Designing an antibody against a bacterial DUF559 protein

The target is a bacterial protein containing a DUF559 domain. The site in play comprises a helix near its N-terminus, the loop that follows, and a helix near its C-terminus.

Target sequence: MSALATRFLSLWKVAGGPELVAEHAFHPTRKWRFDFACKAARCAIELDGGAFLQFGGRHGRGMGMVKDCEKYRAAADLGWRIWRFTTKCITTEAVAMTAQSFRMAIKERKK

The binder is an antibody Fv, with a heavy (VH) and a light (VL) variable domain.

Starting design: VH: EVQLLESGGGLEQPGGSLRLSCVVSGFTFNILQYNWVRQAPGKGLEWVAIIYTGTGEIYHADSVKGRFTISRDDSKNTLFLQMNNLRAEDTAVYYCTTGSVDSSASLFSFWGQGTLVTVSS VL: DIVMTQSPLSLPVSPGEPASISCRSTQSLKYIIINVLDWYLQKPGQSPQLLIYLASNRASGVPDRFSGSGSGTYFTLKISRVEAEDFGVYYCVQLLTRSPTFGQGTKLEIK

This is the structural model for those sequences.
Amino acid sequence: MSALATRFLSLWKVAGGPELVAEHAFHPTRKWRFDFACKAARCAIELDGGAFLQFGGRHGRGMGMVKDCEKYRAAADLGWRIWRFTTKCITTEAVAMTAQSFRMAIKERKK
Amino acid sequence: EVQLLESGGGLEQPGGSLRLSCVVSGFTFNILQYNWVRQAPGKGLEWVAIIYTGTGEIYHADSVKGRFTISRDDSKNTLFLQMNNLRAEDTAVYYCTTGSVDSSASLFSFWGQGTLVTVSS
Amino acid sequence: DIVMTQSPLSLPVSPGEPASISCRSTQSLKYIIINVLDWYLQKPGQSPQLLIYLASNRASGVPDRFSGSGSGTYFTLKISRVEAEDFGVYYCVQLLTRSPTFGQGTKLEIK
Repeated sequence: MSALATRFLSLWKVAGGPELVAEHAFHPTRKWRFDFACKAARCAIELDGGAFLQFGGRHGRGMGMVKDCEKYRAAADLGWRIWRFTTKCITTEAVAMTAQSFRMAIKERKK
Repeated sequence: EVQLLESGGGLEQPGGSLRLSCVVSGFTFNILQYNWVRQAPGKGLEWVAIIYTGTGEIYHADSVKGRFTISRDDSKNTLFLQMNNLRAEDTAVYYCTTGSVDSSASLFSFWGQGTLVTVSS
Repeated sequence: DIVMTQSPLSLPVSPGEPASISCRSTQSLKYIIINVLDWYLQKPGQSPQLLIYLASNRASGVPDRFSGSGSGTYFTLKISRVEAEDFGVYYCVQLLTRSPTFGQGTKLEIK
């Protein structure tokens, strides 16, 4: 249980975001999971609590970015829209705009 | 901070109508939603309705659904509650409320002083 | 709808004494990793004011003699030493669903 997830979920509830499920598996053969997902919207949330821990050396962080790119390409191929949040960008505005986007996506898919 | 001032309460007969207003002033930058909450004399609190500022989505409590309508006039920073087909059980002090997510992440962080609605025959 | 039941309904206490108020819900208030329950105080002749959000977080300006705890269906508000300004009616409220519901209130009154 992380402070980042707690902060995000509290803002999500106040912003009227649609229901989320945690640790959603989205890929038929790989073990990838979204931190949170709204299946009705086909939209997902990824919290990146470790991003600011990277140091300037290229050796420490390059493989993490490569693996994330693979995951996000696969998600895009499967029709998912993904919003990523770091500690600094979990703000009232960012979460509210994202919640609105999820609600709009639900409406669009009902047509 | 945000300030809320209700008006429009009064005495009405069953089946009558009233429109409550809530003038919103002060710092509204991070306001994501507005609510009406009521309190019958000597009783507890009851949520009535919510409107979200972004999409304008509206939800009402089952007890008032179809009779009350929450709305907002963005140009005047004013929240409304249109109350139709009033019943005796609608007698209450009506509060407008909102929440700032920056300090507490709650729907009901800020409250007006309330306006009294009395419905009696 | 989720029914919120508070106990006791009336709690006589002298200043300087501790106080404890409980709140029980008919359904779990856990949303993934957060418990979506708030506590309010309504002093005589005043509008309600927020004390505790998400079960255990004190709102801005709330003294540290107030603490909230609990998870799932059972929650507690404690006051370590009651002060004169603490008398009034305490409410819990669930914010998990689109239809928030309040407990009946607990009147903290001078003994």

Binder residues are labelled VH or VL, and all other numbered residues belong to the target. Numbering is sequential along each chain. All structures and outcomes here are computed, and none has been tested by experiment.

At the start, VL CDR1 lies along the first helix around L9, VH CDR3 meets S10 and V14, and VH CDR2 reaches from A15 to R103. Each variant is built on and compared with the baseline, the best design so far.

Q: Estimate whether VH Y52D + VL I34V improves, impairs or maintains predicted binding.

A: It is predicted to impair binding severely, so the baseline stays. VH Y52 rests on A15 and G16, and VL I34 on T6 and L9, but the variant cannot be placed reliably on the target. Putting a charge against an uncharged patch is a plausible cause, though the shorter valine may contribute.

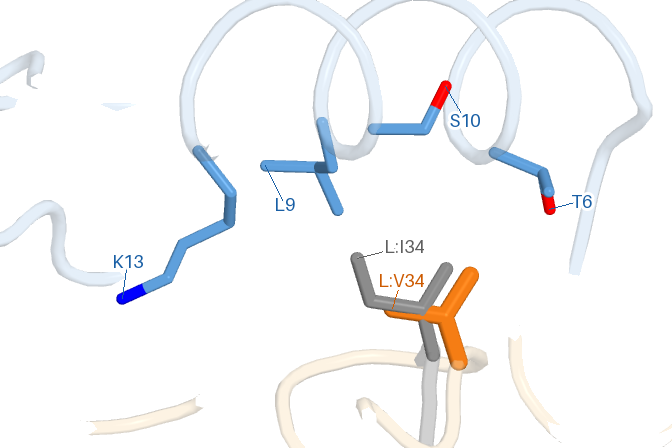
VL I34V near T6, L9, S10 and K13, overlaid on the baseline pose, with the old side chain gray, the new orange and target residues blue. Here and below, any dashes link polar atoms that lie close in one sampled model; the text follows the consensus of the predictions, so the two can differ.

Q: Does VH G54F + VL Y31F compromise recognition of the target?

A: Yes, predicted recognition suffers, and both edits are dropped. VH F54 reaches E93 and A96, where glycine only brushed Q100. VL F31 keeps K13 and adds L9 and W12, but lacks the hydroxyl that hydrogen-bonds to the L20 backbone. That loss may outweigh the extra packing.

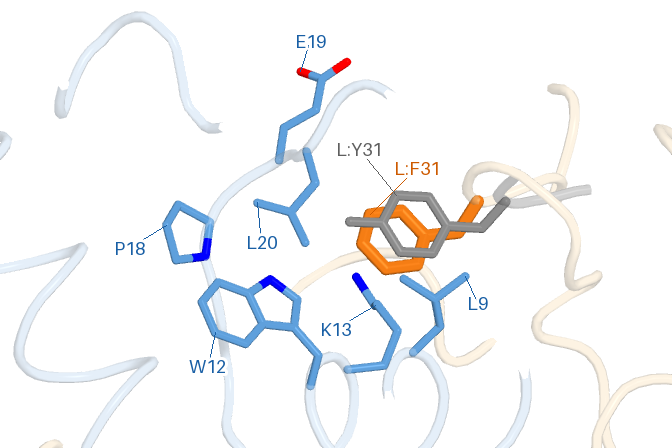
VL Y31F with L9, W12, K13 and L20.

Q: True or false: VH E57D + VH L107Y would boost predicted affinity.

A: False; predicted affinity stays about level, and the baseline stands. VH D57 keeps the salt bridge to R103 and adds one to K107. VH Y107 still covers V14 and gains a hydrogen bond to the K13 backbone. These extra polar contacts bring no evident reward.

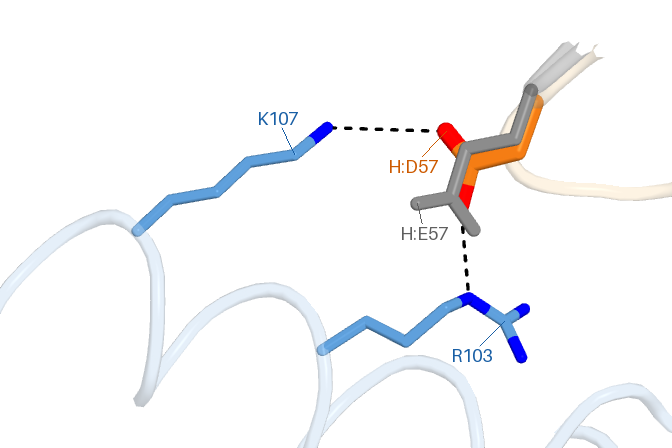
VH E57D with R103 and K107.

Q: Is VH G54Y + VH T55I expected to improve, impair or maintain binding?

A: It is predicted to improve binding and becomes the baseline. VH Y54 lies on A96 and M97, its backbone hydrogen-bonding to Q100. Where threonine met only Q100, VH I55 also reaches G16, A99 and R103. The pair probably helps by covering nonpolar surface on the C-terminal helix.

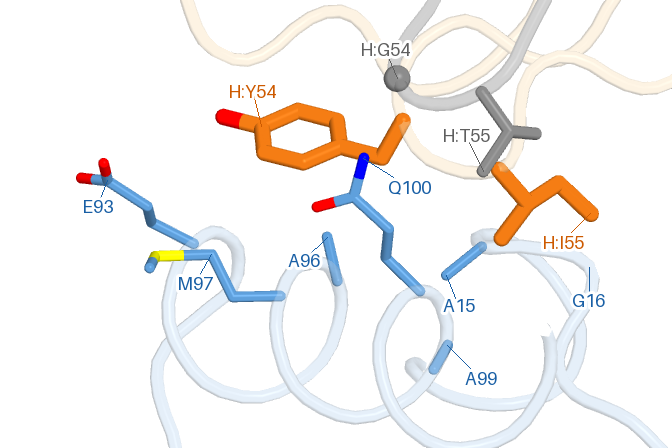
VH G54Y + VH T55I with G16, A96, M97, A99 and Q100.

Q: Does VH G56E + VH A105P compromise recognition?

A: No, predicted recognition improves, and both edits are carried forward. VH E56 just grazes Q100, where glycine had no stable contact, and VH P105 sits on S10 as alanine did. Hydrogen bonds appear elsewhere, from VH Q33 to the V14 backbone and from the VH D102 backbone to R7. Proline may steady CDR3, but its share cannot be separated.

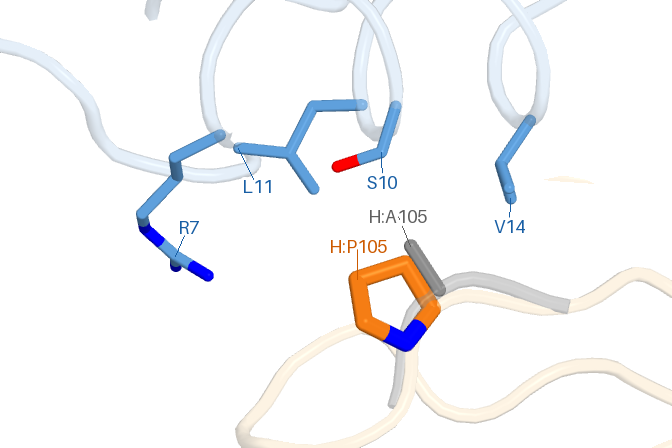
VH A105P with R7, S10, L11 and V14.

Q: True or false: VH L107F + VL I33V would raise modelled affinity.

A: False; modelled affinity is about the same, so neither edit is kept. VH F107 adds K13 to its V14 contact. VL V33 gives up isoleucine's packing on S2 and A5 and only skims the helix. The changes may cancel, or both may matter little.

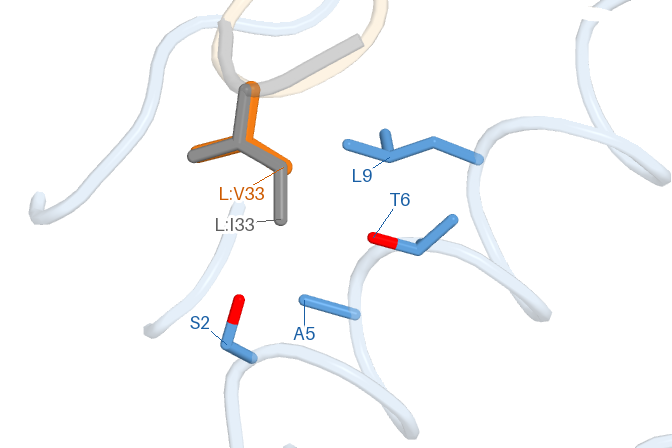
VL I33V with S2, A5, T6 and L9.

Q: Estimate the effect of VH I55W + VL L54P on predicted binding.

A: It is expected to impair binding and is set aside. VH W55 meets Q100 and R103 but loses G16 and A99, suggesting that its bulky ring fits poorly between loop and helix. VL position 54 is marginal with either residue, though proline could alter its loop. The VH Q33 hydrogen bond also disappears.

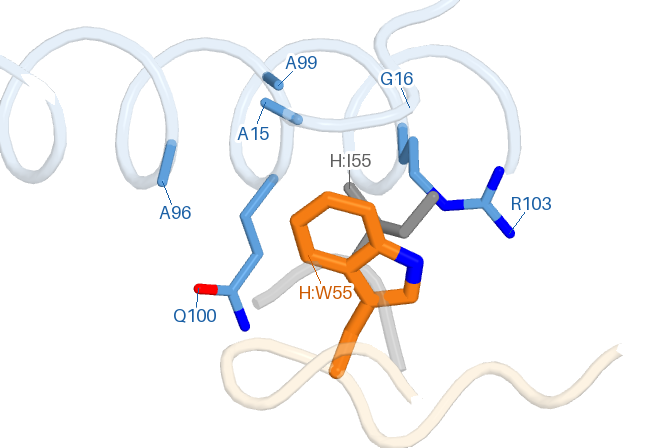
VH I55W with G16, A99, Q100 and R103.

Q: Does VH P105D + VL L95I compromise recognition?

A: Yes, predicted recognition falls sharply, and the baseline holds. VH D105 adds a hydrogen bond to S10, and the VL I95 backbone forms one to K13. However, VH L32 and VH Y52 both leave A15, and VH Q33 loses its bond to V14. The new bonds seem to come at the cost of the fit around A15.

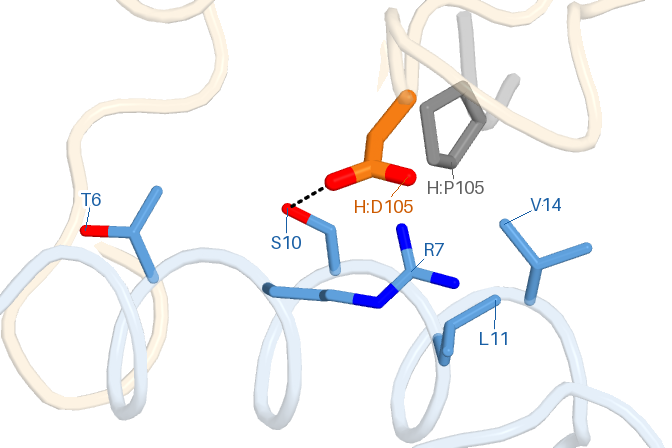
VH P105D with R7, S10, L11 and V14.

Q: True or false: VH Y54I + VH I55T + VL L95G would boost computed affinity.

A: False; predicted affinity is roughly unchanged, and the edits are not adopted. The binder shifts position: VH I54 moves off A96 and M97 onto V14, A15 and T92, while VH T55 rests on A15 alone. The VL G95 backbone bonds to K13. A different arrangement apparently serves about as well.

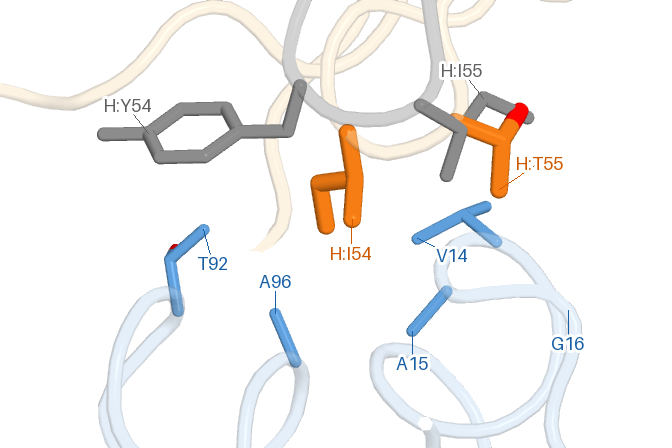
VH Y54I + VH I55T with V14, A15, G16, T92 and A96, the old binder overlaid on the new pose.

Q: Estimate whether VH L32D + VH Y54R improves, impairs or maintains modelled binding.

A: It is predicted to impair binding, leaving the baseline in place. VH L32 nestles against V14, A15 and T92, whereas aspartate hardly reaches the target. VH R54 still lies along A96 and M97 but loses the backbone bond to Q100, and the VH E57 salt bridge to R103 breaks. Charged side chains probably suit this largely nonpolar patch poorly.

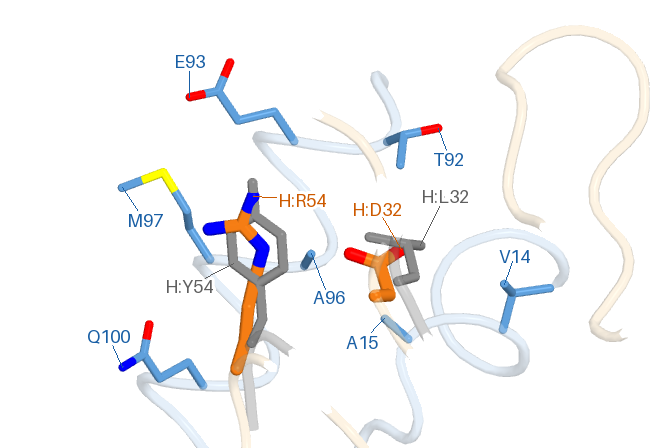
VH L32D + VH Y54R with V14, A15, T92, A96, M97 and Q100.

Q: Does VH N30S + VH S104P + VL L95Y compromise recognition?

A: No, predicted recognition improves, making this the baseline. VL Y95 settles on K13 and V14, where leucine only brushed K13. VH S30 remains peripheral, and VH P104, like serine, makes no lasting contact. Nearby, VH P105 gains L11 and VL V36 gains K13, although the VH D102 bond to R7 is lost. Tyrosine is the most visible explanation, but proline could also help by shaping CDR3.

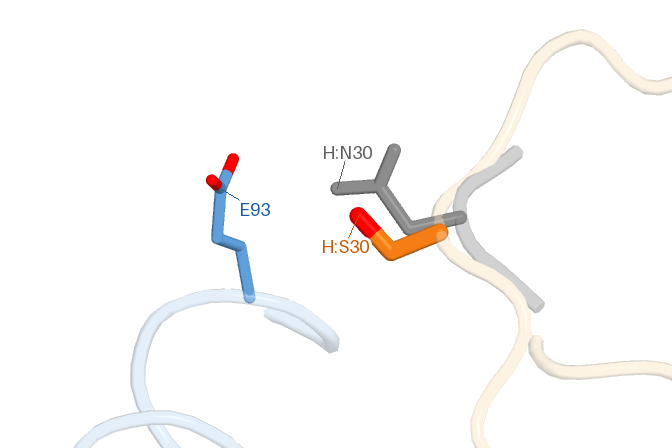
VH N30S with E93.

Q: True or false: VH Y54F + VH S106N would strengthen predicted binding.

A: False; predicted affinity stays about level, and the baseline is retained. VH F54 keeps A96 and M97 without the backbone bond to Q100, and VH N106 grazes V14 as serine did. The hydroxyl seems dispensable here, which casts suspicion on VL Y31F in the earlier pairing with VH G54F.

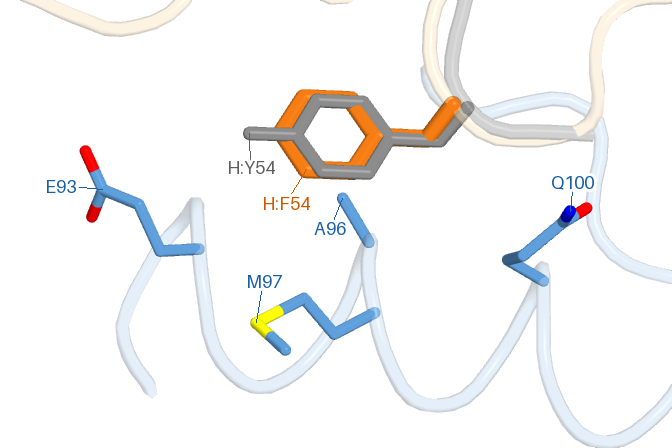
VH Y54F with E93, A96, M97 and Q100.

Q: Is VH S106V + VH L107I expected to improve, impair or maintain binding?

A: It is expected to impair binding greatly and is discarded. VH V106 still only grazes V14, but VH I107 loses leucine's hold on it, and VH P105 and VL Y95 come away from it too. Both new side chains branch close to the backbone, which may distort CDR3. The tyrosine and phenylalanine tolerated at VH 107 branch farther out.

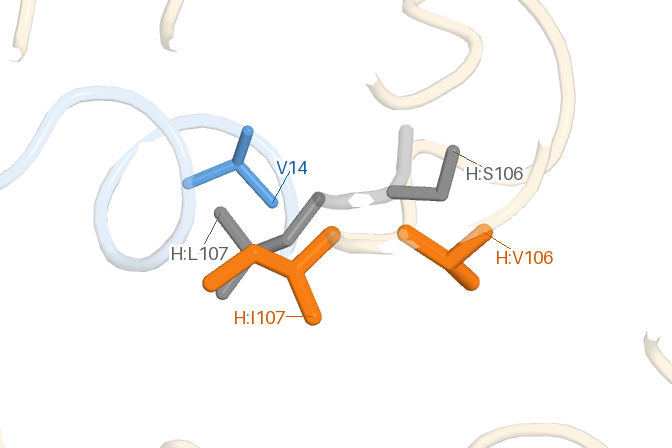
VH S106V + VH L107I with V14.

Q: Does VH Q33D + VL Y31H compromise recognition?

A: Yes, predicted recognition is badly compromised, so the baseline stays. No dependable pose emerges. Histidine may be too short to reproduce the VL Y31 bond to the L20 backbone and its packing on L9 and K13. Aspartate also puts a charge where VH Q33 lightly touches nonpolar V14, so either edit could be responsible.

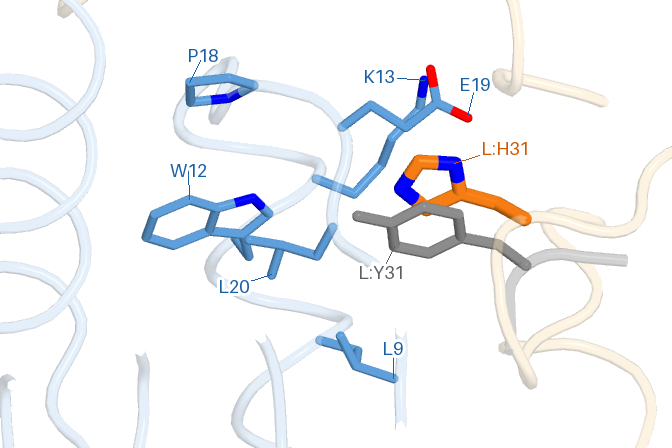
VL Y31H with L9, W12, K13 and L20.

Q: True or false: VH Q33M + VH P105Y + VL I32M would boost modelled affinity.

A: False; predicted affinity goes down, and the edits are dropped. VL M32 adds V21 to isoleucine's contacts with L9, L20, A22 and F36. VH M33 remains marginal, and VH Y105 keeps L11 and V14 but loses S10. Farther away, VH Y52 leaves A15 and G16, and VH Y54 leaves M97, which may explain the decline.

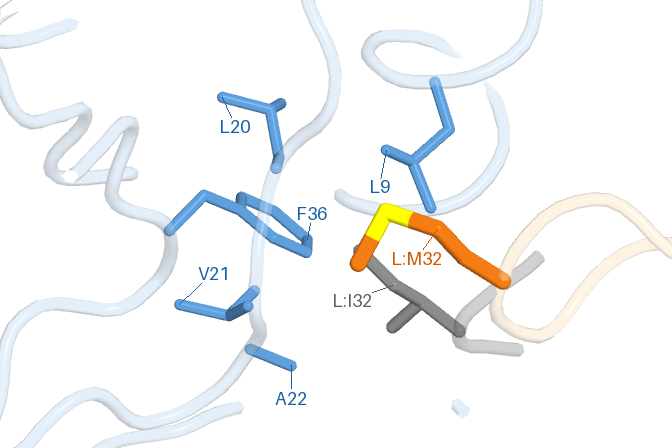
VL I32M with L9, L20, V21, A22 and F36.

Q: Estimate the effect of VH S30T + VH Q33L + VH P105A on computed binding.

A: It is predicted to impair binding severely and is not kept. VH T30 stays peripheral, VH L33 now presses on V14, and VH A105 retains proline's contacts while adding a backbone bond to S10. Yet VH Y52 again loses A15 and G16, and VH Y54 loses M97. Local gains seem unable to offset a displaced CDR2.

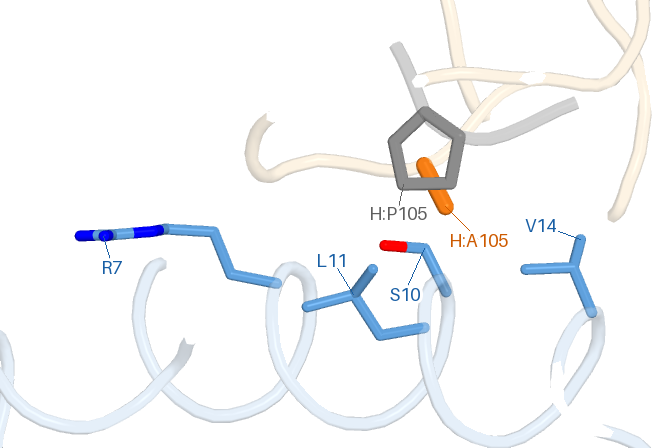
VH P105A with R7, S10, L11 and V14.

Q: Does VH Q33L + VH Y52P + VH Y54F compromise recognition?

A: Yes, predicted recognition drops steeply, and the baseline stands. VH L33 gains packing on V14, but VH P52 holds neither A15 nor G16. VH F54 slides from M97 toward A15, and VH I55 loses G16 and A99. Since phenylalanine was tolerated earlier, the proline or leucine is the likelier cause.

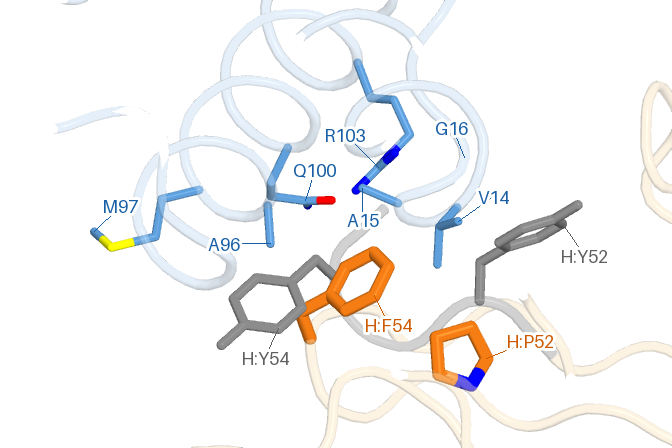
VH Y52P + VH Y54F with A15, G16, A96, M97 and Q100.

The best design overall carries VH N30S + G54Y + T55I + G56E + S104P + A105P and VL L95Y. It is predicted to bind far better than the start, with a confidently modelled interface.

Final design: VH: EVQLLESGGGLEQPGGSLRLSCVVSGFTFSILQYNWVRQAPGKGLEWVAIIYTYIEEIYHADSVKGRFTISRDDSKNTLFLQMNNLRAEDTAVYYCTTGSVDSPPSLFSFWGQGTLVTVSS VL: DIVMTQSPLSLPVSPGEPASISCRSTQSLKYIIINVLDWYLQKPGQSPQLLIYLASNRASGVPDRFSGSGSGTYFTLKISRVEAEDFGVYYCVQYLTRSPTFGQGTKLEIK

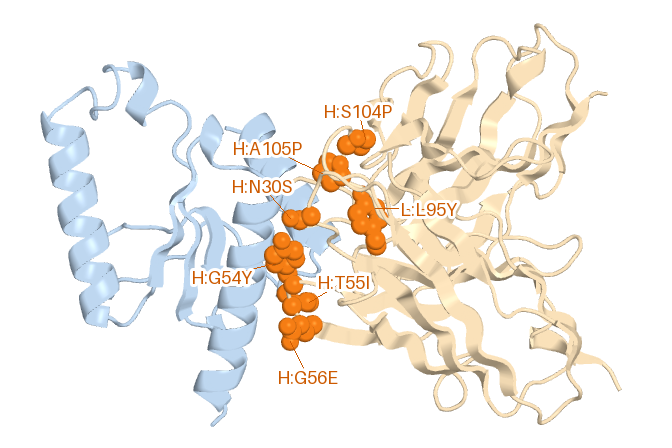
The final complex, with the target pale blue, the binder pale orange and side chains that differ from the start as orange spheres.

What does this target want? Because the edits come in groups, preferences at single positions remain inferences. The predictions favor nonpolar and aromatic cover from K13 to G16, supplied by VH L32, VH Y52, VH P105, VH L107 and VL Y95. On the C-terminal helix, they favor an aromatic ring at VH 54 over A96 and M97, isoleucine at VH 55, and an acid at VH 57 facing R103. Near L9 and L20, they favor the VL CDR1 isoleucines and VL Y31, whose hydroxyl reaches the target backbone.

The predictions weigh against aspartate at VH 32, 33, 52 or 105, tryptophan at VH 55, and valine and isoleucine together at VH 106 and 107. Every variant replacing VH Q33, VH Y52, VH P105 or VL Y31 fares worse. Above all, avoid buying an extra hydrogen bond or contact at the expense of the packing around V14, A15 and G16.